User: The target is a glyoxalase from Streptomyces, possibly a single domain of it.

Target sequence: MTIRRIMPDLHTGSTAATDRHRTFYGLLGFEEVMDMDWVVTMASPANPTAQISFFTEERTAPVVPELSVEVEDVDAVYAAVTARGAEIVRELRDEEWGVRRFFVRDPGGRVVNVLTHRED

Starting nanobody, numbered sequentially along the chain: QVQLVESGGGLVQPGRSLRLSCAASGYSLKKVATAWYRQAPGKQRELVASIFVRGTTIYADSVKGRFTISRDNGKNTVYLQMNSLKPEDTAVYYCNVMFTGYWGQGTQVTVSS

Co-folded model of the target and the binder:
Amino acid sequence: MTIRRIMPDLHTGSTAATDRHRTFYGLLGFEEVMDMDWVVTMASPANPTAQISFFTEERTAPVVPELSVEVEDVDAVYAAVTARGAEIVRELRDEEWGVRRFFVRDPGGRVVNVLTHRED
Amino acid sequence: QVQLVESGGGLVQPGRSLRLSCAASGYSLKKVATAWYRQAPGKQRELVASIFVRGTTIYADSVKGRFTISRDNGKNTVYLQMNSLKPEDTAVYYCNVMFTGYWGQGTQVTVSS
């Protein structure tokens, strides 16, 4: 099982707050790689796996996660964490934008979004 | 559904130029970072150039000063202008929406003397 990237997810609560975060993280050298209105993702141009996302809301789930972890095989990870009794906050499913993901609670109570990008 | 179609490849002599195009449908390229990758036979796929949402461009060292990535938001198309081509530039060139599974089918560029 391979981790492809990890990124913080920050719940800003509004577009105005997201714009302020975009400006601040721009001062640190991040550049925008995705803007989907309800979520903006920024990355380091020199090291693009260094990423951060800002959410005004979560469109398909009742909670904004605090971390996103992209894995090669999300089904294998889901099976492994459920076998160890981890608390699933959102069941594994396909999303309309081509992501397959689930949410799990870590030992500190944080919600972690575990995802893969579907091919087809 | 997102679809990327590359075009503009071909066989050219060293020192000549080509312009590759990546036309997108099903999604707006102005909202995402887009990249050109290339893969020579028996080699790993490597990043050539990328263009970020706000227009920042990044180039591999091997192509700096020779290649230029650009985007035309009105045509929903990303370009790679390749000048001063060398035999080492021979590869299949792919367009990709960065950090997604959205890839084009590729266009062959062959530079031979």
């Amino acid at each position: 099982m391979t981790i492809r990237r990890i990124m913080p997810d920050l719940h800003t609560g509004s577009t105005a707050a997201t714009d302020r975060h975009r400006t601040f993280y721009g001062l640190l050298g991040f550049e925008e790689v995705m803007d989907m209105d309800w979520v903006v993702t920024m990355a380091s141009p020199a090291n693009p796996t260094a990423q951060i996302s800002f959410f005004t809301e979560e469109r398909t789930a009742p909670v904004v996660p605090e971390l996103s972890v992209e894995v090669e095989d999300v089904d294998a990870v889901y099976a492994a964490v459920t076998a160890r009794g981890a608390e699933i906050v959102r069941e594994l499913r396909d999303e309309e934008w081509g992501v397959r993901r689930f949410f799990v609670r870590d030992p500190g109570g944080r919600v972690v979004n575990v995802l893969t990008h579907r091919e087809d | 559904q997102v679809q990327l179609v590359e075009s503009g490849g071909g066989l050219v002599q060293p020192g000549r130029s080509l312009r590759l195009s990546c036309a997108a449908s099903g999604y707006s390229l102005k909202k995402v970072a887009t990249a050109w990758y290339r893969q020579a036979p028996g080699k790993q796929r490597e990043l050539v150039a990328s263009i970020f949402v706000r227009g920042t461009t990044i180039y591999a060292d091997s192509v700096k000063g020779r290649f230029t990535i650009s985007r035309d938001n009105g045509k929903n198309t990303v370009y790679l202008q390749m000048n001063s081509l060398k035999p080492e530039d021979t590869a299949v060139y792919y367009c990709n929406v960065m950090f997604t599974g959205y890839w084009g089918q590729g266009t062959q560029v062959t530079v031979s003397s």

Advisor: All structures and outcomes here are computed, so each verdict on binding is a prediction from a modelled interface, not a measurement.

User: What happens when the binder takes A to K at position 33 and Y to F at position 102?

Advisor: The variant ranks worse than the start and has no reliable placement on the target. In the starting design, A33 in CDR1 rests against target V33, their backbones hydrogen-bonded, while Y102 in CDR3 hydrogen-bonds to the backbone of target W97. Lysine adds bulk and charge, and phenylalanine lacks the hydroxyl, so either could be responsible.

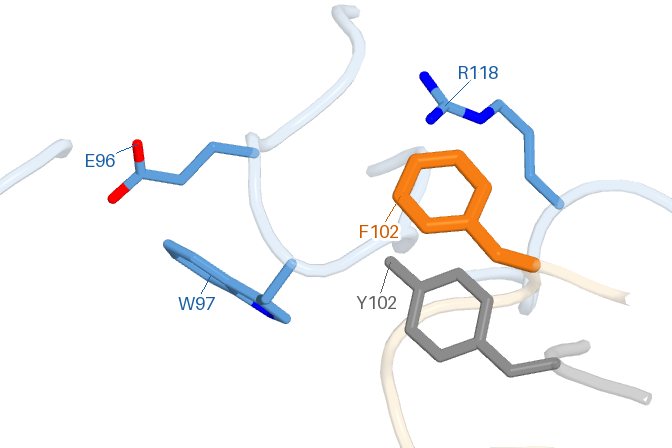
Y to F at position 102 near target E96, W97 and R118, with the old side chain gray, the new one orange and target residues blue. These views use one predicted model apiece and draw its polar contacts as dashes; some don't hold up in repeat predictions, and the text doesn't count them.

User: And K to P at position 31, in CDR1?

Advisor: It ranks about level, so the start remains the running best. Proline keeps the backbone hydrogen bond to target D35 and adds contact with target M36. That bond apparently does not need lysine's side chain.

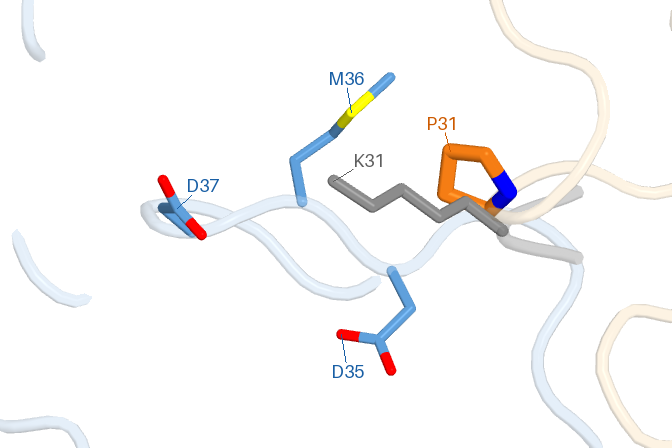
K to P at position 31, beside target D35, M36 and D37.

User: What about R to Y at position 54 with F to A at position 99?

Advisor: This is a poorer predicted binder, with no trustworthy pose. R54 in CDR2 normally forms a salt bridge with target E32, despite the like charge of target R22 nearby. F99 in CDR3 lies against target R5, P48 and Q51. The pair removes both a charge and a broad ring, and their effects cannot be separated.

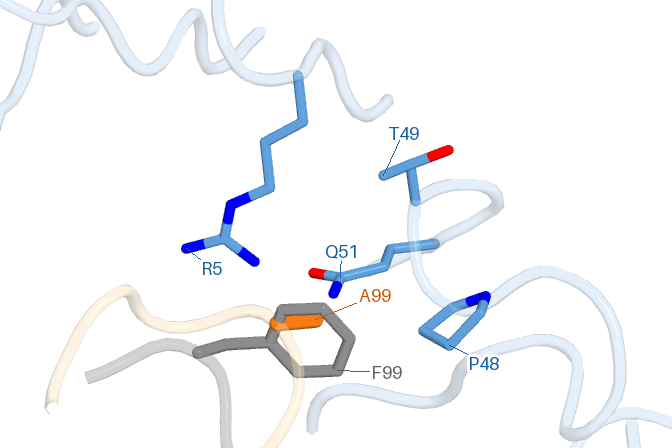
F to A at position 99, near target R5, P48 and Q51.

User: How does V to F at position 32 fare?

Advisor: The ranking hardly moves, and valine stays. Binder V32 only grazes target V33 and M34, whereas phenylalanine nestles against target M34 and M36. Binder Y102 also gains contact and a hydrogen bond with target G98. There seems to be room for a ring, but no clear reward.

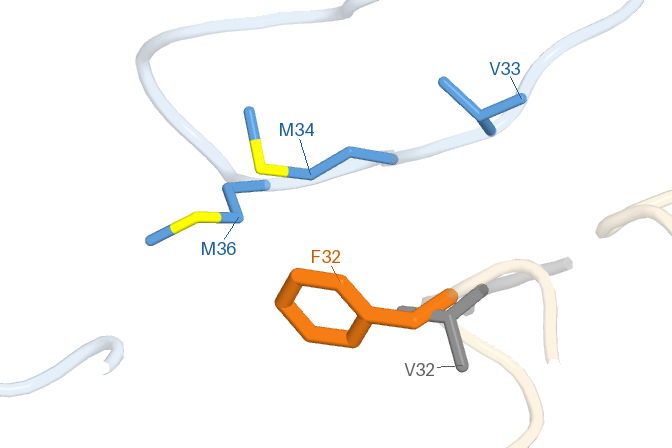
V to F at position 32, with target V33, M34 and M36.

User: And F to D at position 99?

Advisor: It is a comparable predicted binder and is not adopted. Aspartate gives up the ring's packing for a salt bridge with target R5 and a backbone hydrogen bond to target H117, while binder Y102 meets target G98. The charge pairing may offset the lost surface.

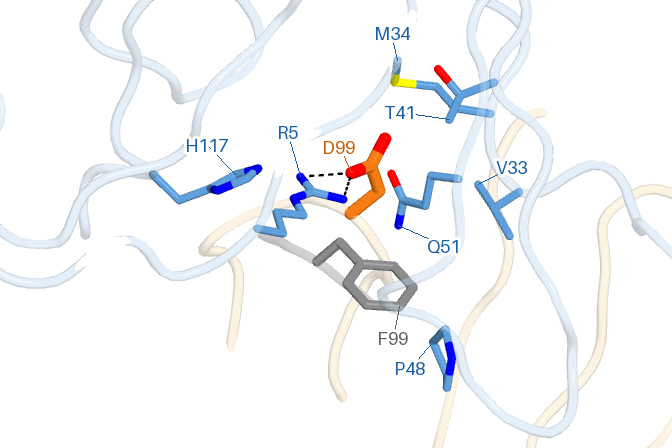
F to D at position 99, among target R5, P48, Q51 and H117.

User: What does Y to D at position 27 do?

Advisor: The rank is much the same, so the start stands. Y27 in CDR1 merely brushes target M36, and aspartate makes no lasting contact, although binder K31 now leans on target D35. Position 27 looks peripheral.

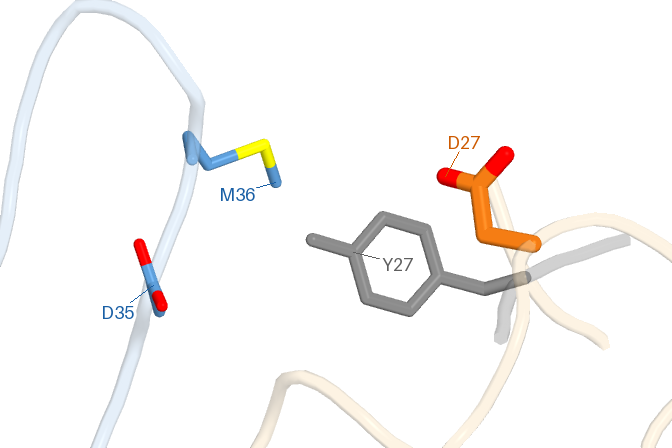
Y to D at position 27, near target D35 and M36.

User: What about F to D at position 52?

Advisor: That ranks far worse, and the binder cannot be placed with confidence. F52 in CDR2 covers target E31, V33 and P45. Aspartate probably fails to cover this patch, and it would bring a negative charge close to target E31.

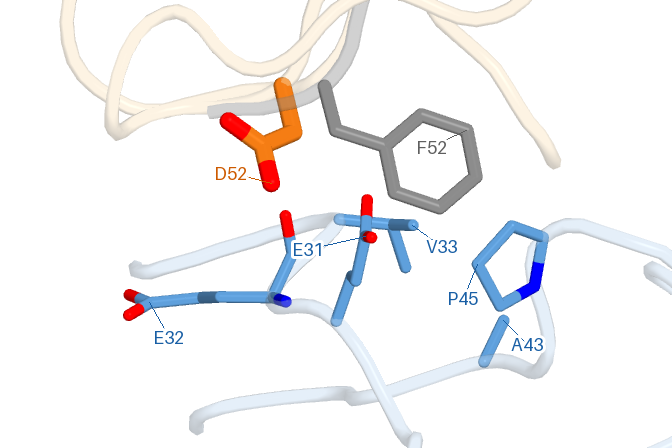
F to D at position 52, facing target E31, V33 and P45.

User: And M to Y at position 98?

Advisor: It comes out roughly even and is left behind. M98 in CDR3 skims target P48, while tyrosine sits against target V33, and binder K31 gains a salt bridge with target D37. Again, added contacts bring no clear predicted benefit.

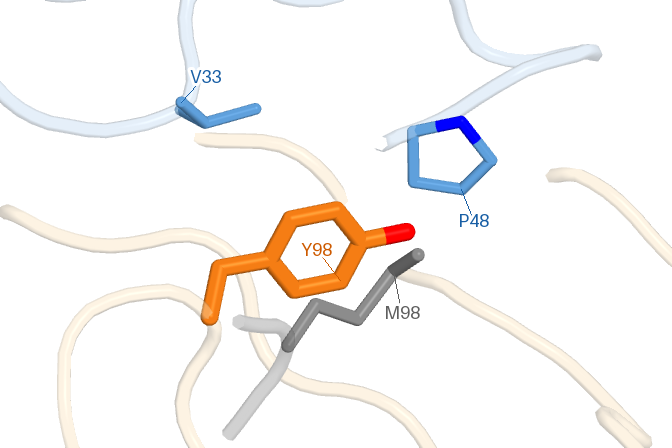
M to Y at position 98, with target V33 and P48.

User: How about V to I at position 32 together with V to K at position 53?

Advisor: The result is a far poorer predicted binder, lacking a dependable pose. Binder V32 makes little contact, but V53 in CDR2 lies against target E32 and V33 and pairs its backbone with that of E32. Since position 32 tolerates phenylalanine, lysine is the likelier culprit, though neither mutation is tested alone.

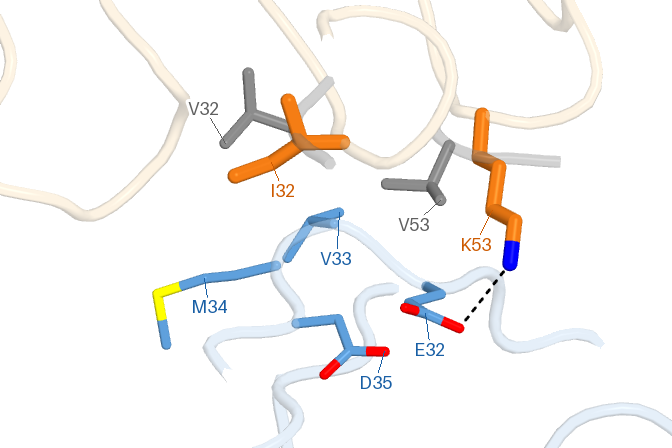
V to K at position 53 and V to I at position 32, along target E32, V33, M34 and D35.

User: What comes of K to S at position 30 with G to N at position 101?

Advisor: This ranks better and becomes the running best. Neither residue at CDR1 position 30 holds a contact. In CDR3, glycine only just reaches target H117, whereas asparagine hydrogen-bonds to its backbone and rests against target E119. The new amide offers a plausible explanation, but the gain belongs to the pair.

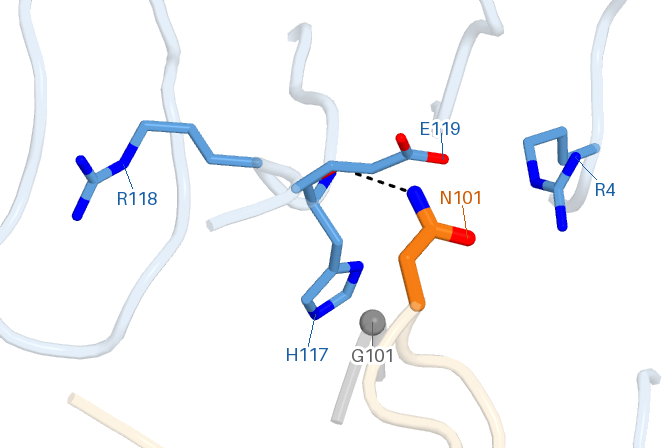
G to N at position 101, near target R4, H117, R118 and E119.

User: From there, what about F to L at position 52 and N to L at position 101?

Advisor: The pair ranks worse than the running best, and the pose shifts. L52 retains only target E31 from the ring's patch. L101, unable to form asparagine's hydrogen bond, leaves target H117 and E119 for R5 and P48.

Binder V32, L47 and V53's neighbour in CDR2, I58, pick up contacts with target M34, P45 and E31 respectively. However, binder V53 loses its backbone bond to target E32, and binder T56 loses its hydrogen bond and packing with target E31. The new packing appears not to make up for these losses.

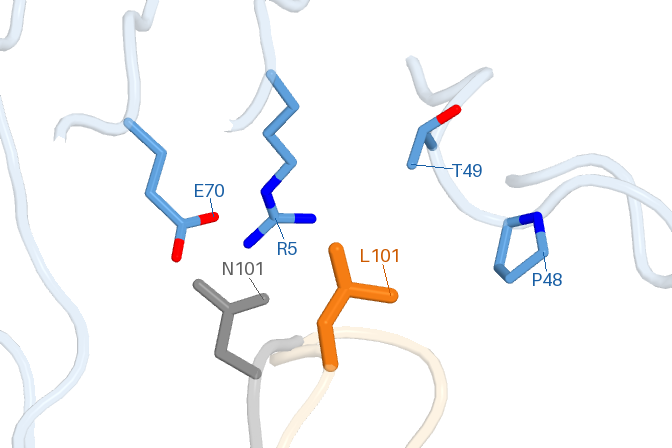
N to L at position 101, with the old binder laid onto the new pose near target R5, P48 and T49.

User: And I to V at position 58?

Advisor: Valine gives a better predicted binder and joins the running best. Both side chains at this CDR2 position touch target P45, so the contacts do not explain the gain.

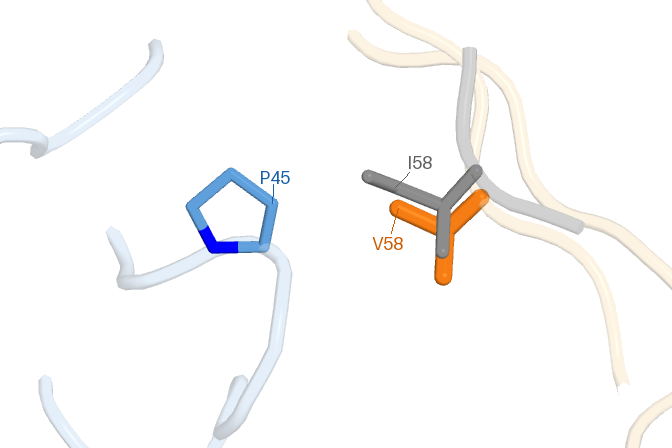
I to V at position 58, beside target P45.

User: What does F to M at position 99 do?

Advisor: It ranks worse. In the running best, F99 lies against target R5, V33 and P48, with a backbone hydrogen bond to target H117. Methionine keeps most of this but trades target V33 for Q51, and binder Y102 gains a bond to the backbone of target G98. A flexible chain may fit this hollow less well than a flat ring.

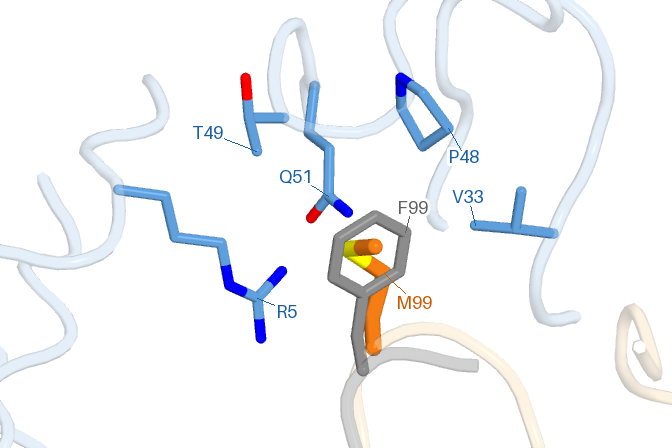
F to M at position 99, among target R5, V33, P48 and Q51.

User: How about A to M at position 33?

Advisor: Predicted binding is far poorer, and no convincing pose emerges. Alanine sits against target V33 just where the backbones pair. A long side chain probably crowds that approach, which would also fit the earlier variant carrying lysine here.

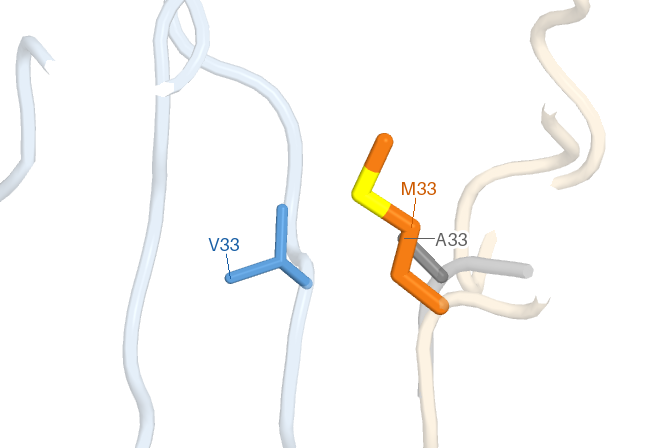
A to M at position 33, next to target V33.

User: And V to A at position 32 with F to H at position 52?

Advisor: Together they rank far worse, leaving the placement uncertain. Alanine shortens a side chain with little target contact, while histidine puts a smaller, more polar ring where F52 covers target E31, V33 and P45. Histidine is the stronger suspect, but it is not isolated.

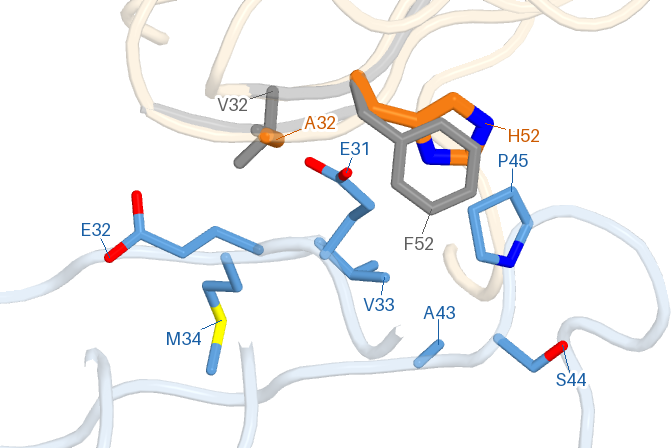
F to H at position 52 and V to A at position 32, laid onto the earlier design's pose near target E31, V33, M34 and P45.

User: What about F to L at position 52 by itself?

Advisor: It too ranks far worse, this time without even a credible shifted pose. Leucine is hydrophobic but lacks the flat face that spans target E31, V33 and P45, suggesting that hydrophobicity alone is not enough.

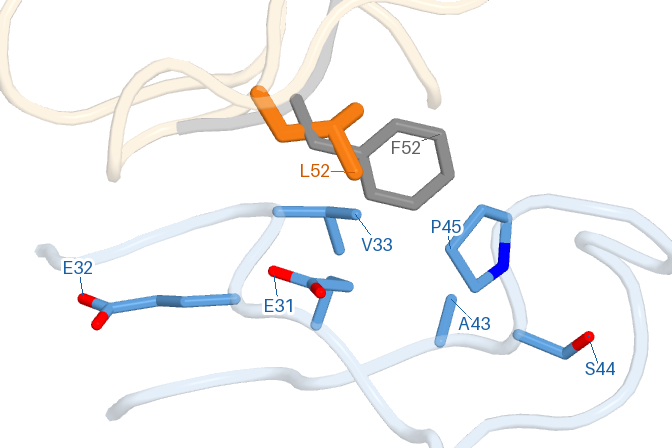
F to L at position 52, facing target E31, V33 and P45.

User: And F to H at position 99?

Advisor: Histidine makes a far poorer predicted binder. It keeps contact with target R5 and V33 and the backbone bond to target H117, loses target P48, and both touches and hydrogen-bonds to target Q51. These changes do not readily explain so large a drop, especially as aspartate is tolerated here in the starting design.

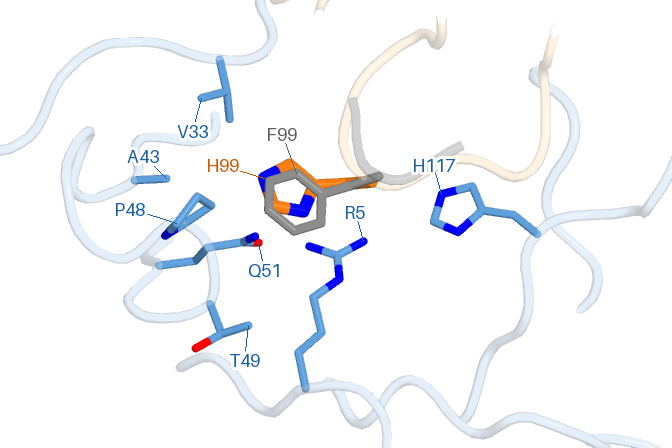
F to H at position 99, among target R5, V33, P48, Q51 and H117.

User: How does F to K at position 52 fare?

Advisor: The design ranks far worse and finds no assured pose. Lysine could in principle pair with target E31, but its thin, charged chain is probably a poor substitute for a ring over target V33 and P45.

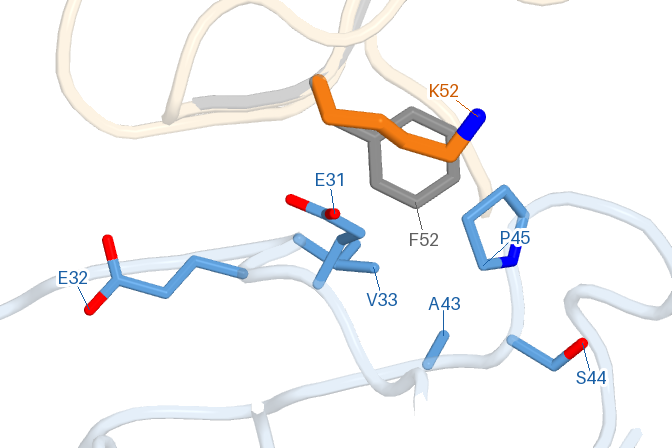
F to K at position 52, laid onto the earlier design's pose near target E31, V33 and P45.

User: And F to Y at position 52?

Advisor: Tyrosine ranks better and enters the running best. It covers the same target E31, V33 and P45, while binder V58 loses contact with P45. Keeping the six-membered ring likely preserves the fit, but the contacts do not show why the hydroxyl helps.

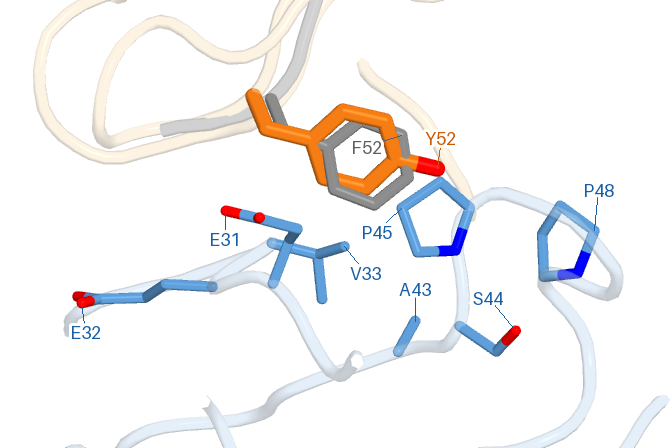
F to Y at position 52, with target E31, V33, P45 and P48.

User: Which design is best overall?

Advisor: The one from that step, carrying K to S at position 30, F to Y at position 52, I to V at position 58 and G to N at position 101. It ranks far better than the start, and its predicted interface is moderately confident.

Final sequence: QVQLVESGGGLVQPGRSLRLSCAASGYSLSKVATAWYRQAPGKQRELVASIYVRGTTVYADSVKGRFTISRDNGKNTVYLQMNSLKPEDTAVYYCNVMFTNYWGQGTQVTVSS

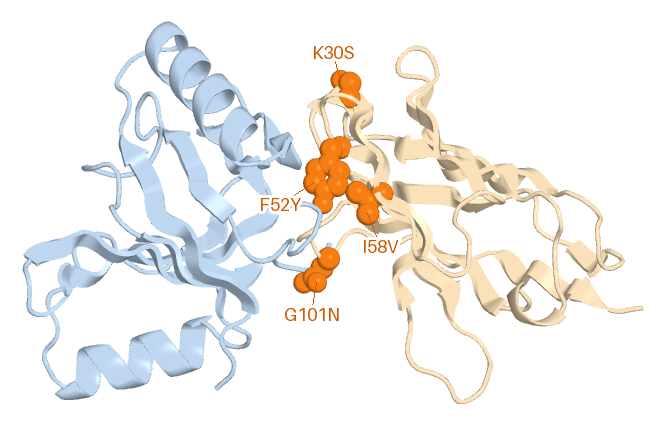
The whole final complex, with the target pale blue, the binder pale orange and side chains that differ from the start as orange spheres.

User: What does this target want from a binder?

Advisor: The predictions favor backbone pairing along an exposed target strand, with binder K31, A33 and V53 bonded to target D35, V33 and E32 respectively. They favor small alanine at binder position 33 and a six-membered aromatic ring at 52, preferably tyrosine, over target E31, V33 and P45. Valine is preferred to isoleucine at binder position 58.

Around this core, the modelled interface pairs binder K31 with target D37, binder R54 with target E32 and binder T56 with target E31, though their individual worth is unresolved. In CDR3, the predictions favor F99 against target R5 and P48. Binder T100 rests on target H117, and N101, whose gain comes together with S30, bonds to that residue's backbone.

The predictions argue against long side chains at binder position 33, charged or aliphatic replacements at 52, methionine or histidine at 99, and possibly lysine at 53. Extra contacts from binder positions 31, 32 and 98 bring no clear predicted gain.